# Mutational analysis of a minibinder against an autophagy-related protein

The target was an autophagy-related protein.

Target sequence: MKSSFKSEYPFEKRKAEAERISQKFQNRIPVICEKVEKSDVPDIDKRKYLVPGDLTVGQFVYVIRKRIMLPPEKAIFIFVNDTLPPTASLMSAVYQEHKDKDGFLYVTYSGENTFGSNTFQF

Starting binder sequence: QNDYEENGEIIEFKNEEEREEMLKAAIREYFRLNYKPGISEEEILAPSKYYPKKQRKIFLEEYKKFKEEISQ

Here is the predicted structure of the unmutated complex.
């Protein structure tokens, strides 16, 4: 439930980093992507991402699948604020709606299908 | 060229061609994972309504290619 990144760094440090990144990289979205604890999918080696605002959610997930080397037959689920964003949404739109007060967008992934009604696999 | 300090990663495209190819790859993966016998076109094509016009055209073109491929 609670982000490991948030646990490791105080709010002011996270906020300062997000602000610095936004000033240095125009039109980029700072994302924290972490595995849901105890999910059976592989761990990811990097949790901090800087993505173009016009990247779709589906494109981002494709990157995540490649990073964790998920077998093609395995599904992955992506959550933002306990909801599954539509694959066609732009990361900039997701960021505008769901960004944390510290300026990061927090995303979790899981191999477990614990979600609401309408869900597509990534 | 600069990295995302410490252990971060910057996702970038070299050009519009690479951006489009990555979109196509993500779309093909969507069809591969979600298409199954008996699924309606309304159901499998539901994401199309969320794409902007240009990307929607690409989505539908990739669907046509996918259907041709699975029909052999």
């Amino acid at each position: 439930m609670k982000s490991s990144f948030k646990s490791e760094y105080p709010f002011e440090k996270r906020k300062a980093e997000a602000e610095r990144i936004s000033q240095k990289f125009q039109n980029r979205i700072p994302v924290i992507c972490e595995k849901v604890e105890k999910s059976d999918v592989p761990d990811i080696d990097k949790r901090k991402y800087l993505v173009p605002g016009d990247l779709t959610v589906g494109q981002f997930v494709y990157v995540i699948r490649k990073r964790i080397m998920l077998p093609p037959e395995k599904a992955i689920f992506i959550f933002v604020n306990d909801t599954l964003p539509p694959t066609a949404s732009l990361m900039s739109a997701v960021y505008q709606e769901h960004k944390d007060k510290d300026g990061f967008l927090y995303v979790t992934y899981s191999g477990e299908n614990t979600f609401g009604s309408n869900t597509f696999q990534f | 060229q600069n990295d995302y300090e410490e252990n971060g990663e910057i996702i970038e495209f070299k050009n519009e061609e690479e951006r489009e190819e990555m979109l196509k790859a993500a779309i093909r993966e969507y069809f591969r994972l979600n298409y199954k016998p008996g699924i309606s076109e309304e159901e499998i094509l539901a994401p199309s309504k969320y794409y902007p016009k240009k990307q929607r055209k690409i989505f539908l073109e990739e669907y046509k290619k996918f259907k041709e491929e699975i029909s052999q």

All structures were modeled rather than measured, so every effect on binding is a prediction.

## 1. E6D/E9D/F13M

Binder residues E6 (first helix), E9 (strand) and F13 (loop) had no assignable contacts, because the starting design could not be placed reliably on the target. The mutant was inferior by the score. It also remained unplaced, leaving no structural explanation.

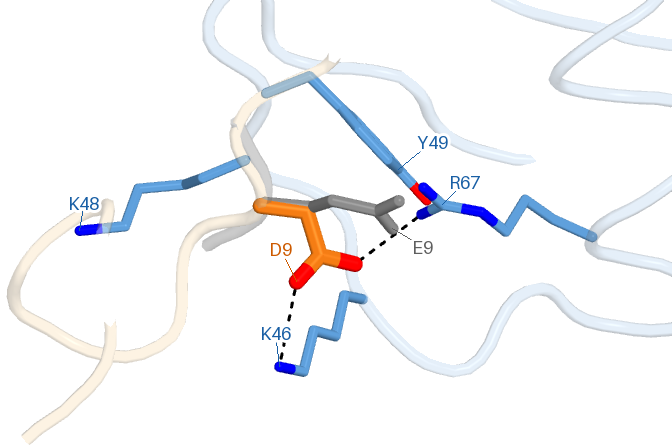
Binder mutation E9D near target K46, K48, Y49 and R67, with the old side chain gray, the new one orange and target residues blue. Dashes in these pictures mark polar contacts in a single prediction; only those that persist from model to model count as bonds in the text.

## 2. R19K/Y50R/Y51F

These mutations affected the binder's second helix, third helix and following loop, none with known contacts. The score was essentially unchanged. No dependable binding mode emerged, and the parent sequence was kept.

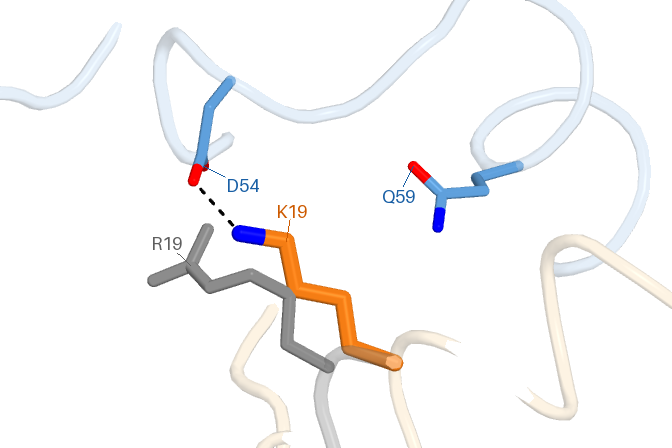
R19K with target D54 and Q59.

## 3. I11V/A26M/Y51M

Strand residue I11 was shortened, while helical A26 and loop residue Y51 became methionine; none had defined partners. By the score, this mutant was inferior to the parent sequence. Its position on the target stayed uncertain, as did the cause.

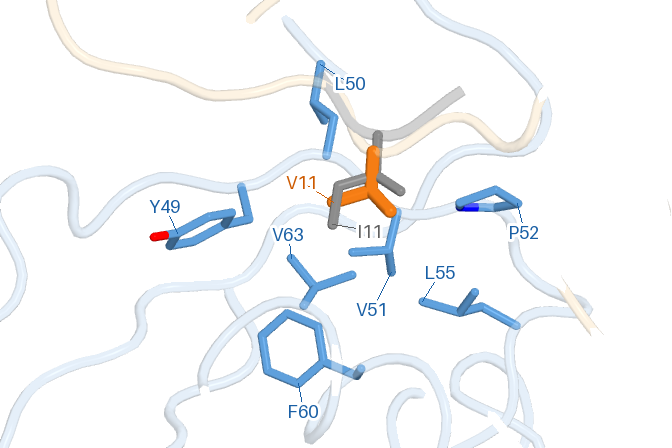
I11V with target L50, P52, F60, V63 and neighbors.

## 4. E12W

A large aromatic replaced an acidic binder loop residue with no established contact. The result was an inferior score. Without a reliable complex, the decline could not be interpreted.

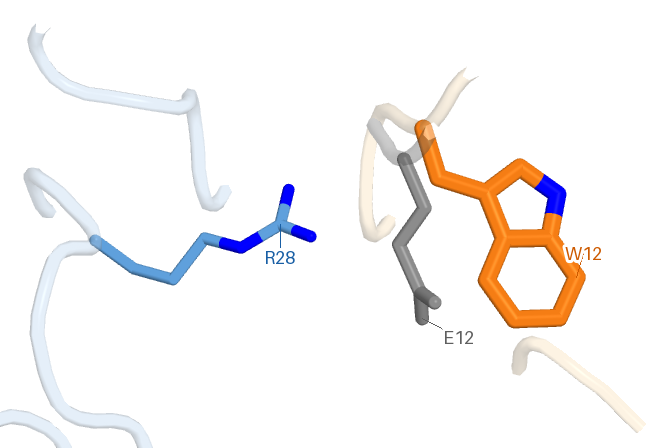
E12W with target R28.

## 5. N34H

N34, at the end of the binder's second helix, likewise had no defined partner. Histidine was comparable by the score. The binder still did not dock convincingly, and the mutation was not retained.

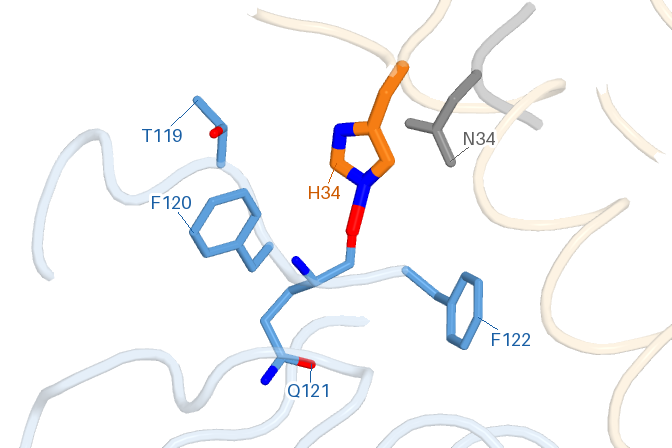
N34H with target T119, F120, Q121 and F122.

## 6. A25F/N34P/Y51D

Two second-helix residues and loop residue Y51 were replaced, all without known contacts. The combination proved inferior by the score. Proline can disturb a helix, but the unresolved binding mode allowed no attribution.

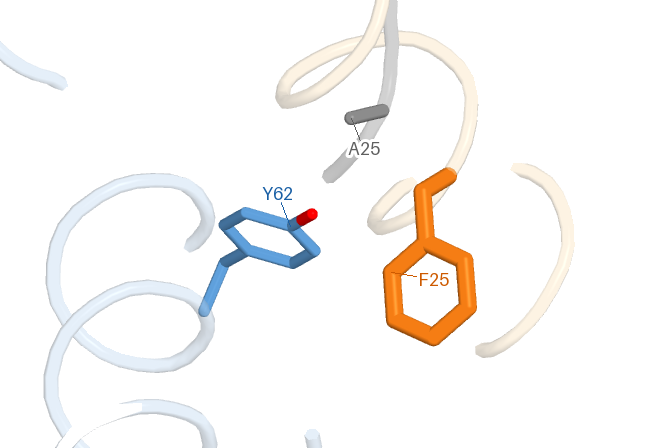
A25F with target Y62.

## 7. E9G/M22F/L23D

Strand residue E9 and second-helix residues M22 and L23 had no assignable contacts. This mutant was far superior by the score and became the parent sequence.

The binder now adopted a well-defined position. Its G9 formed a backbone-to-backbone hydrogen bond with target strand residue L50, F22 packed against target L55, Q59, Y62 and V63, and D23 hydrogen-bonded to target Q59. Strand pairing, an aromatic ring on a largely hydrophobic surface and an adjacent polar contact probably acted together, although no mutation was tested alone.

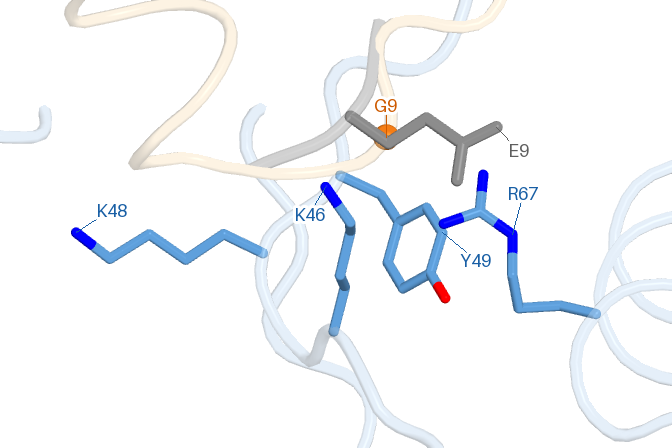
E9G with target K46, K48, Y49 and R67.

## 8. I10F/A25L/N34E

Binder I10 lay against target L50, and A25 against target Y62. N34 packed on target F120 and Q121 and hydrogen-bonded to the Q121 backbone. The mutant was inferior by the score.

F10 additionally reached target F25 and R28, and L25 kept the Y62 contact, but E34 had no stable partner. Despite gains at binder Y4, I11 and Y51, binder Y30 lost target F122 and L33 lost target Q121. Release of the target's C-terminal tail may have outweighed the additions.

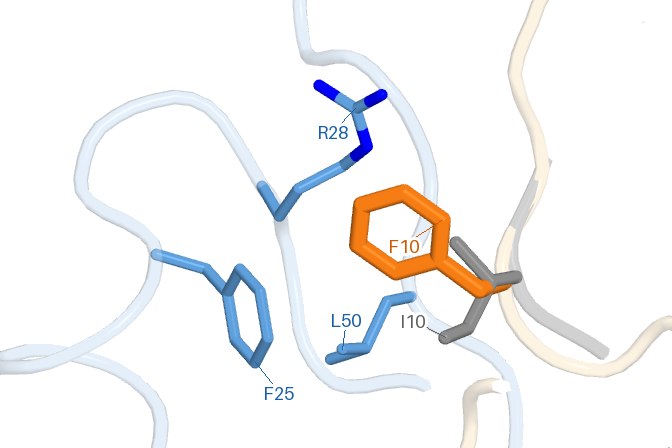
I10F with target F25, R28 and L50.

## 9. I10V

Binder strand residue I10, which contacted target L50, was shortened by one carbon. The score barely moved, and the parent sequence was kept. Valine preserved the contact, suggesting that the extra carbon contributed little.

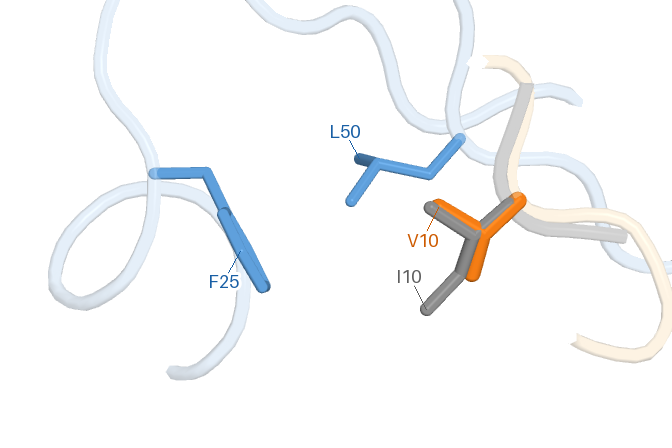
I10V with target F25 and L50.

## 10. E12V/D23E/R32H

Binder E12 grazed target R28, D23 hydrogen-bonded to target Q59, and R32 rested on target P72. Together, the mutations were inferior by the score.

V12 still grazed R28, but E23 lost the hydrogen bond and H32 lost stable contact. Elsewhere, binder D3 approached the like-charged target E17, while binder I11 gained packing on target V51 and E29 a salt bridge to target K66. The lost contacts and the repulsion were plausible, but inseparable, causes.

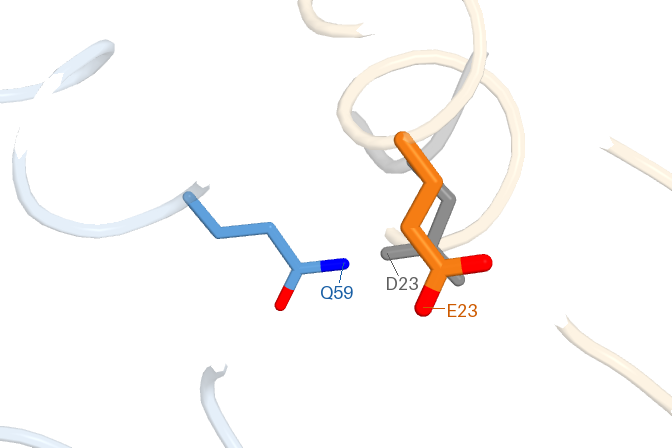
D23E with target Q59.

## 11. R19K

R19, in the binder's second helix, formed a salt bridge with target D54 and a hydrogen bond to its backbone. Lysine was far inferior by the score. The binder could no longer be placed reliably, although the charge was conserved. Arginine's guanidinium group, with several hydrogen-bond donors, was probably needed to engage both side chain and backbone.

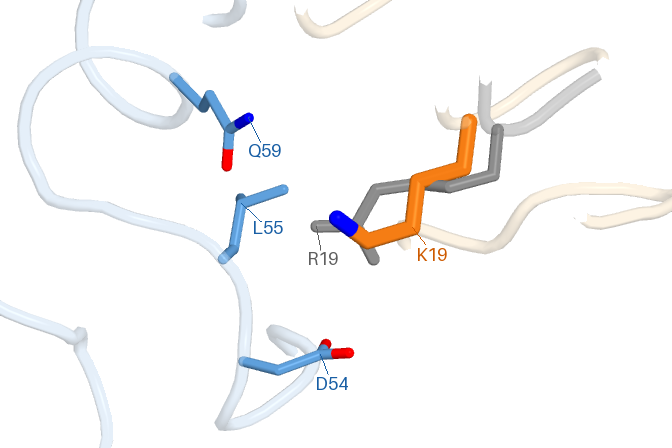
R19K with target D54, L55 and Q59.

## 12. F13Y

A hydroxyl was added to binder loop residue F13, which packed against target L55. The score showed the mutant to be inferior. Y13 made no persistent contact, although binder I11 gained one with target Y49. The polar hydroxyl may have been poorly accommodated beside the hydrophobic leucine.

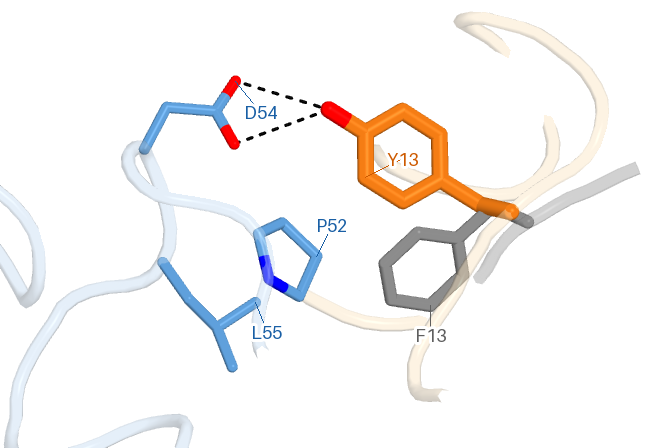
F13Y with target P52, D54 and L55.

## 13. N7Q/I11Q/Y30L

Binder N7 had no stable contact. I11 paired with the backbone of target L50 and packed on P52, F60 and V63, while binder Y30 lay against target F120 and F122. This mutant was inferior to the parent sequence by the score.

Q7 remained free. Q11 kept the backbone bond and P52 but lost F60 and V63, and L30 exchanged both phenylalanines for target T87. Binder A26 gained target Q59, whereas L33 lost target Q121. Reduced hydrophobic packing at two sites probably contributed.

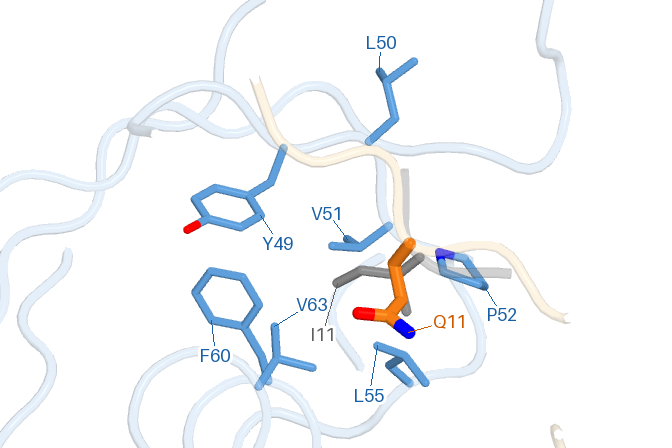
I11Q with target L50, P52, F60, V63 and neighbors.

## 14. Q55L

Q55, in the binder's fourth helix, had no lasting contact with the target. Leucine was superior by the score and was carried forward. Binder L55 only brushed target T56 and Q59. A nonpolar side chain may have suited the interface edge or stabilized the helix, but such light contact did not establish a cause.

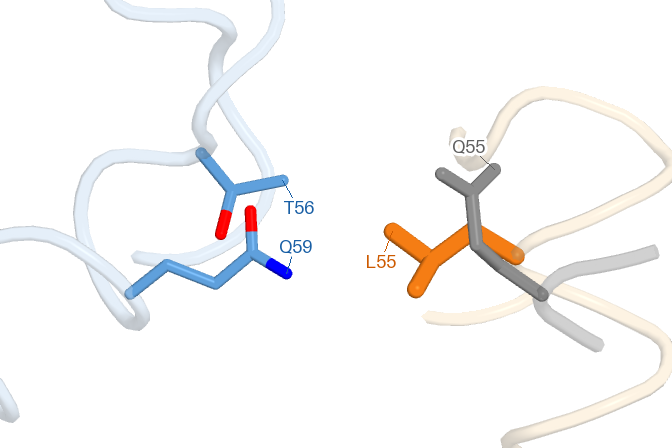
Q55L with target T56 and Q59.

## 15. R19F/A25S/K36R

Binder R19 held target D54 through its salt bridge and backbone hydrogen bond, A25 lightly touched target Y62, and loop residue K36 had no stable partner. By the score, the mutant was far inferior. The defined binding mode disappeared. Phenylalanine could make neither bond to D54, making R19F the likeliest cause, though it was not isolated.

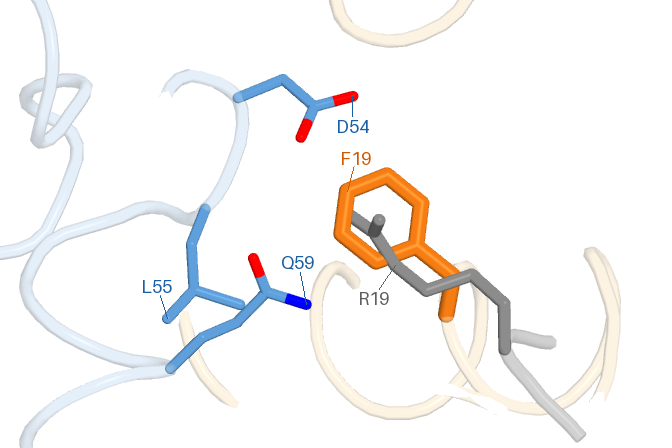
R19F with target D54, L55 and Q59.

## 16. I10A/E17K/I27S

Binder I10 packed on target L50, whereas second-helix residues E17 and I27 made no stable contacts. The mutant emerged superior by the score and replaced the parent sequence.

A10 only skimmed L50, and K17 and S27 remained off the interface. Binder I11 gained packing on target L55, while binder Y50 lost target A88. A small residue at position 10 may have let its neighbor settle into the hydrophobic surface, but the contacts did not clearly explain the gain.

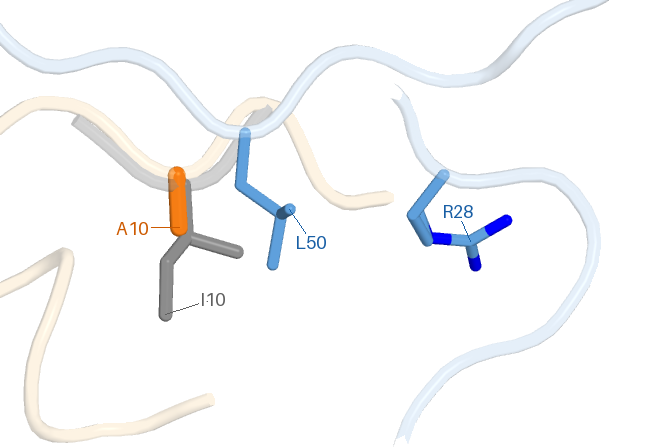
I10A with target R28 and L50.

## 17. A10E/D23N/L33I

Binder A10 skimmed target L50, D23 hydrogen-bonded to target Q59, and helical L33 packed against target R65, P72, Q121 and F122. The score placed this mutant far below the parent sequence.

E10 packed on L50 and N23 kept the hydrogen bond, but I33 retained only R65. Branching nearer the backbone probably kept isoleucine from filling the same space, although the charge changes at positions 10 and 23 could also have contributed.

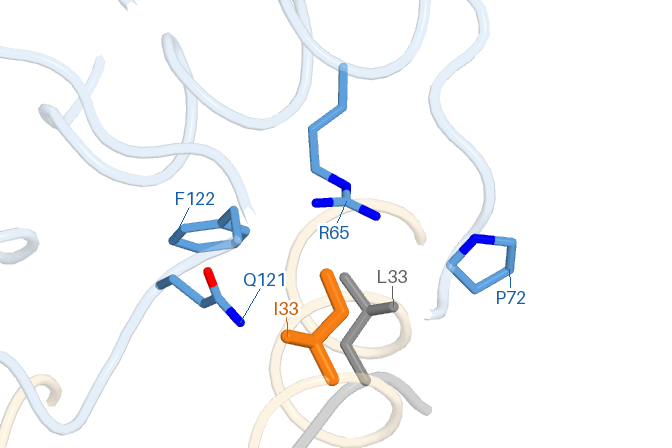
L33I with target R65, P72, Q121 and F122.

## 18. K36R

Binder loop residue K36 made no persistent target contact. Arginine was about equivalent by the score and was not adopted. It also stayed off the interface, consistent with a tolerant position, although binder Y51 lost its contact with target T56.

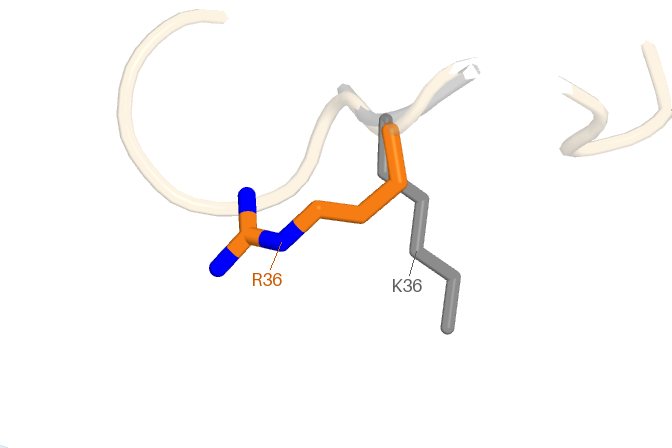
K36R, with no target residue close enough to be drawn.

## 19. R19Y

Tyrosine replaced binder R19, which bonded to both the side chain and backbone of target D54. The mutant was far inferior by the score.

Y19 hydrogen-bonded to target D54 and packed on target D54 and L55, and binder L55 packed on target Q59, but the salt bridge was gone. Together with the lysine result, this suggested that neither a hydrogen bond nor a charge alone could replace arginine.

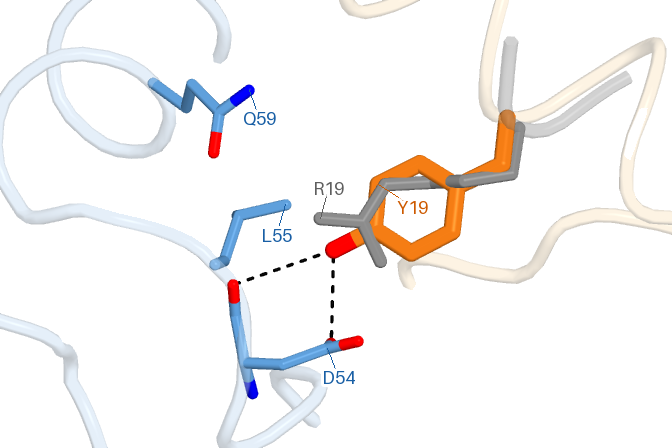
R19Y with target D54, L55 and Q59.

## Final design and target preferences

The best design was mutant 16, which carried E9G/I10A/E17K/M22F/L23D/I27S/Q55L. It was far superior to the starting design by the score, with a confidently predicted interface.

Final binder sequence: QNDYEENGGAIEFKNEKEREEFDKAASREYFRLNYKPGISEEEILAPSKYYPKKLRKIFLEEYKKFKEEISQ

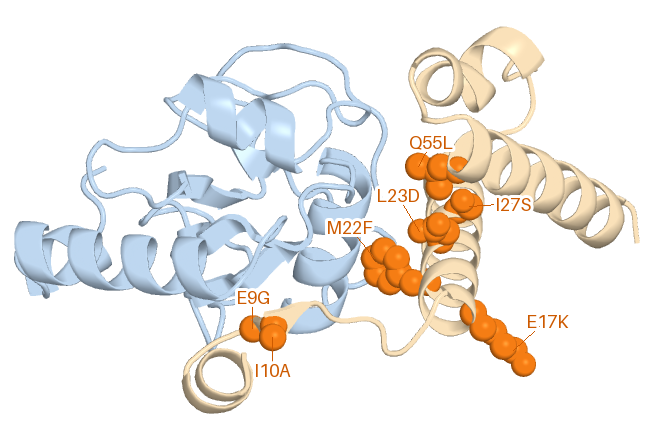
The final complex, with the target pale blue, the binder pale orange and side chains differing from the start shown as orange spheres.

The predictions favored a binder strand paired with target L50 through the backbones of G9 and I11. Beside it, hydrophobic binder side chains I11, F13 and F22 covered the surface formed by target V51, P52, L55, F60, Y62 and V63. Arginine at binder position 19, engaging target D54, was the clearest requirement, and aspartate at 23 supplied a hydrogen bond to target Q59.

At one end of the interface, aromatic Y30, aliphatic L33 and polar N34 of the binder held target F120, Q121 and F122. At the other, binder Y4 hydrogen-bonded to target E17 and packed on I21, K48, Y49 and L50, although it was never varied. Binder position 10 tolerated smaller side chains, and leucine was preferred to glutamine at 55.

The predictions disfavored replacing binder R19, even with lysine, and adding a hydroxyl to F13. On the weaker evidence of combined mutations, they also argued against a polar residue at binder position 11, a longer acid at 23, and substitutions at 30, 33 or 34 that loosened contact with the target's tail.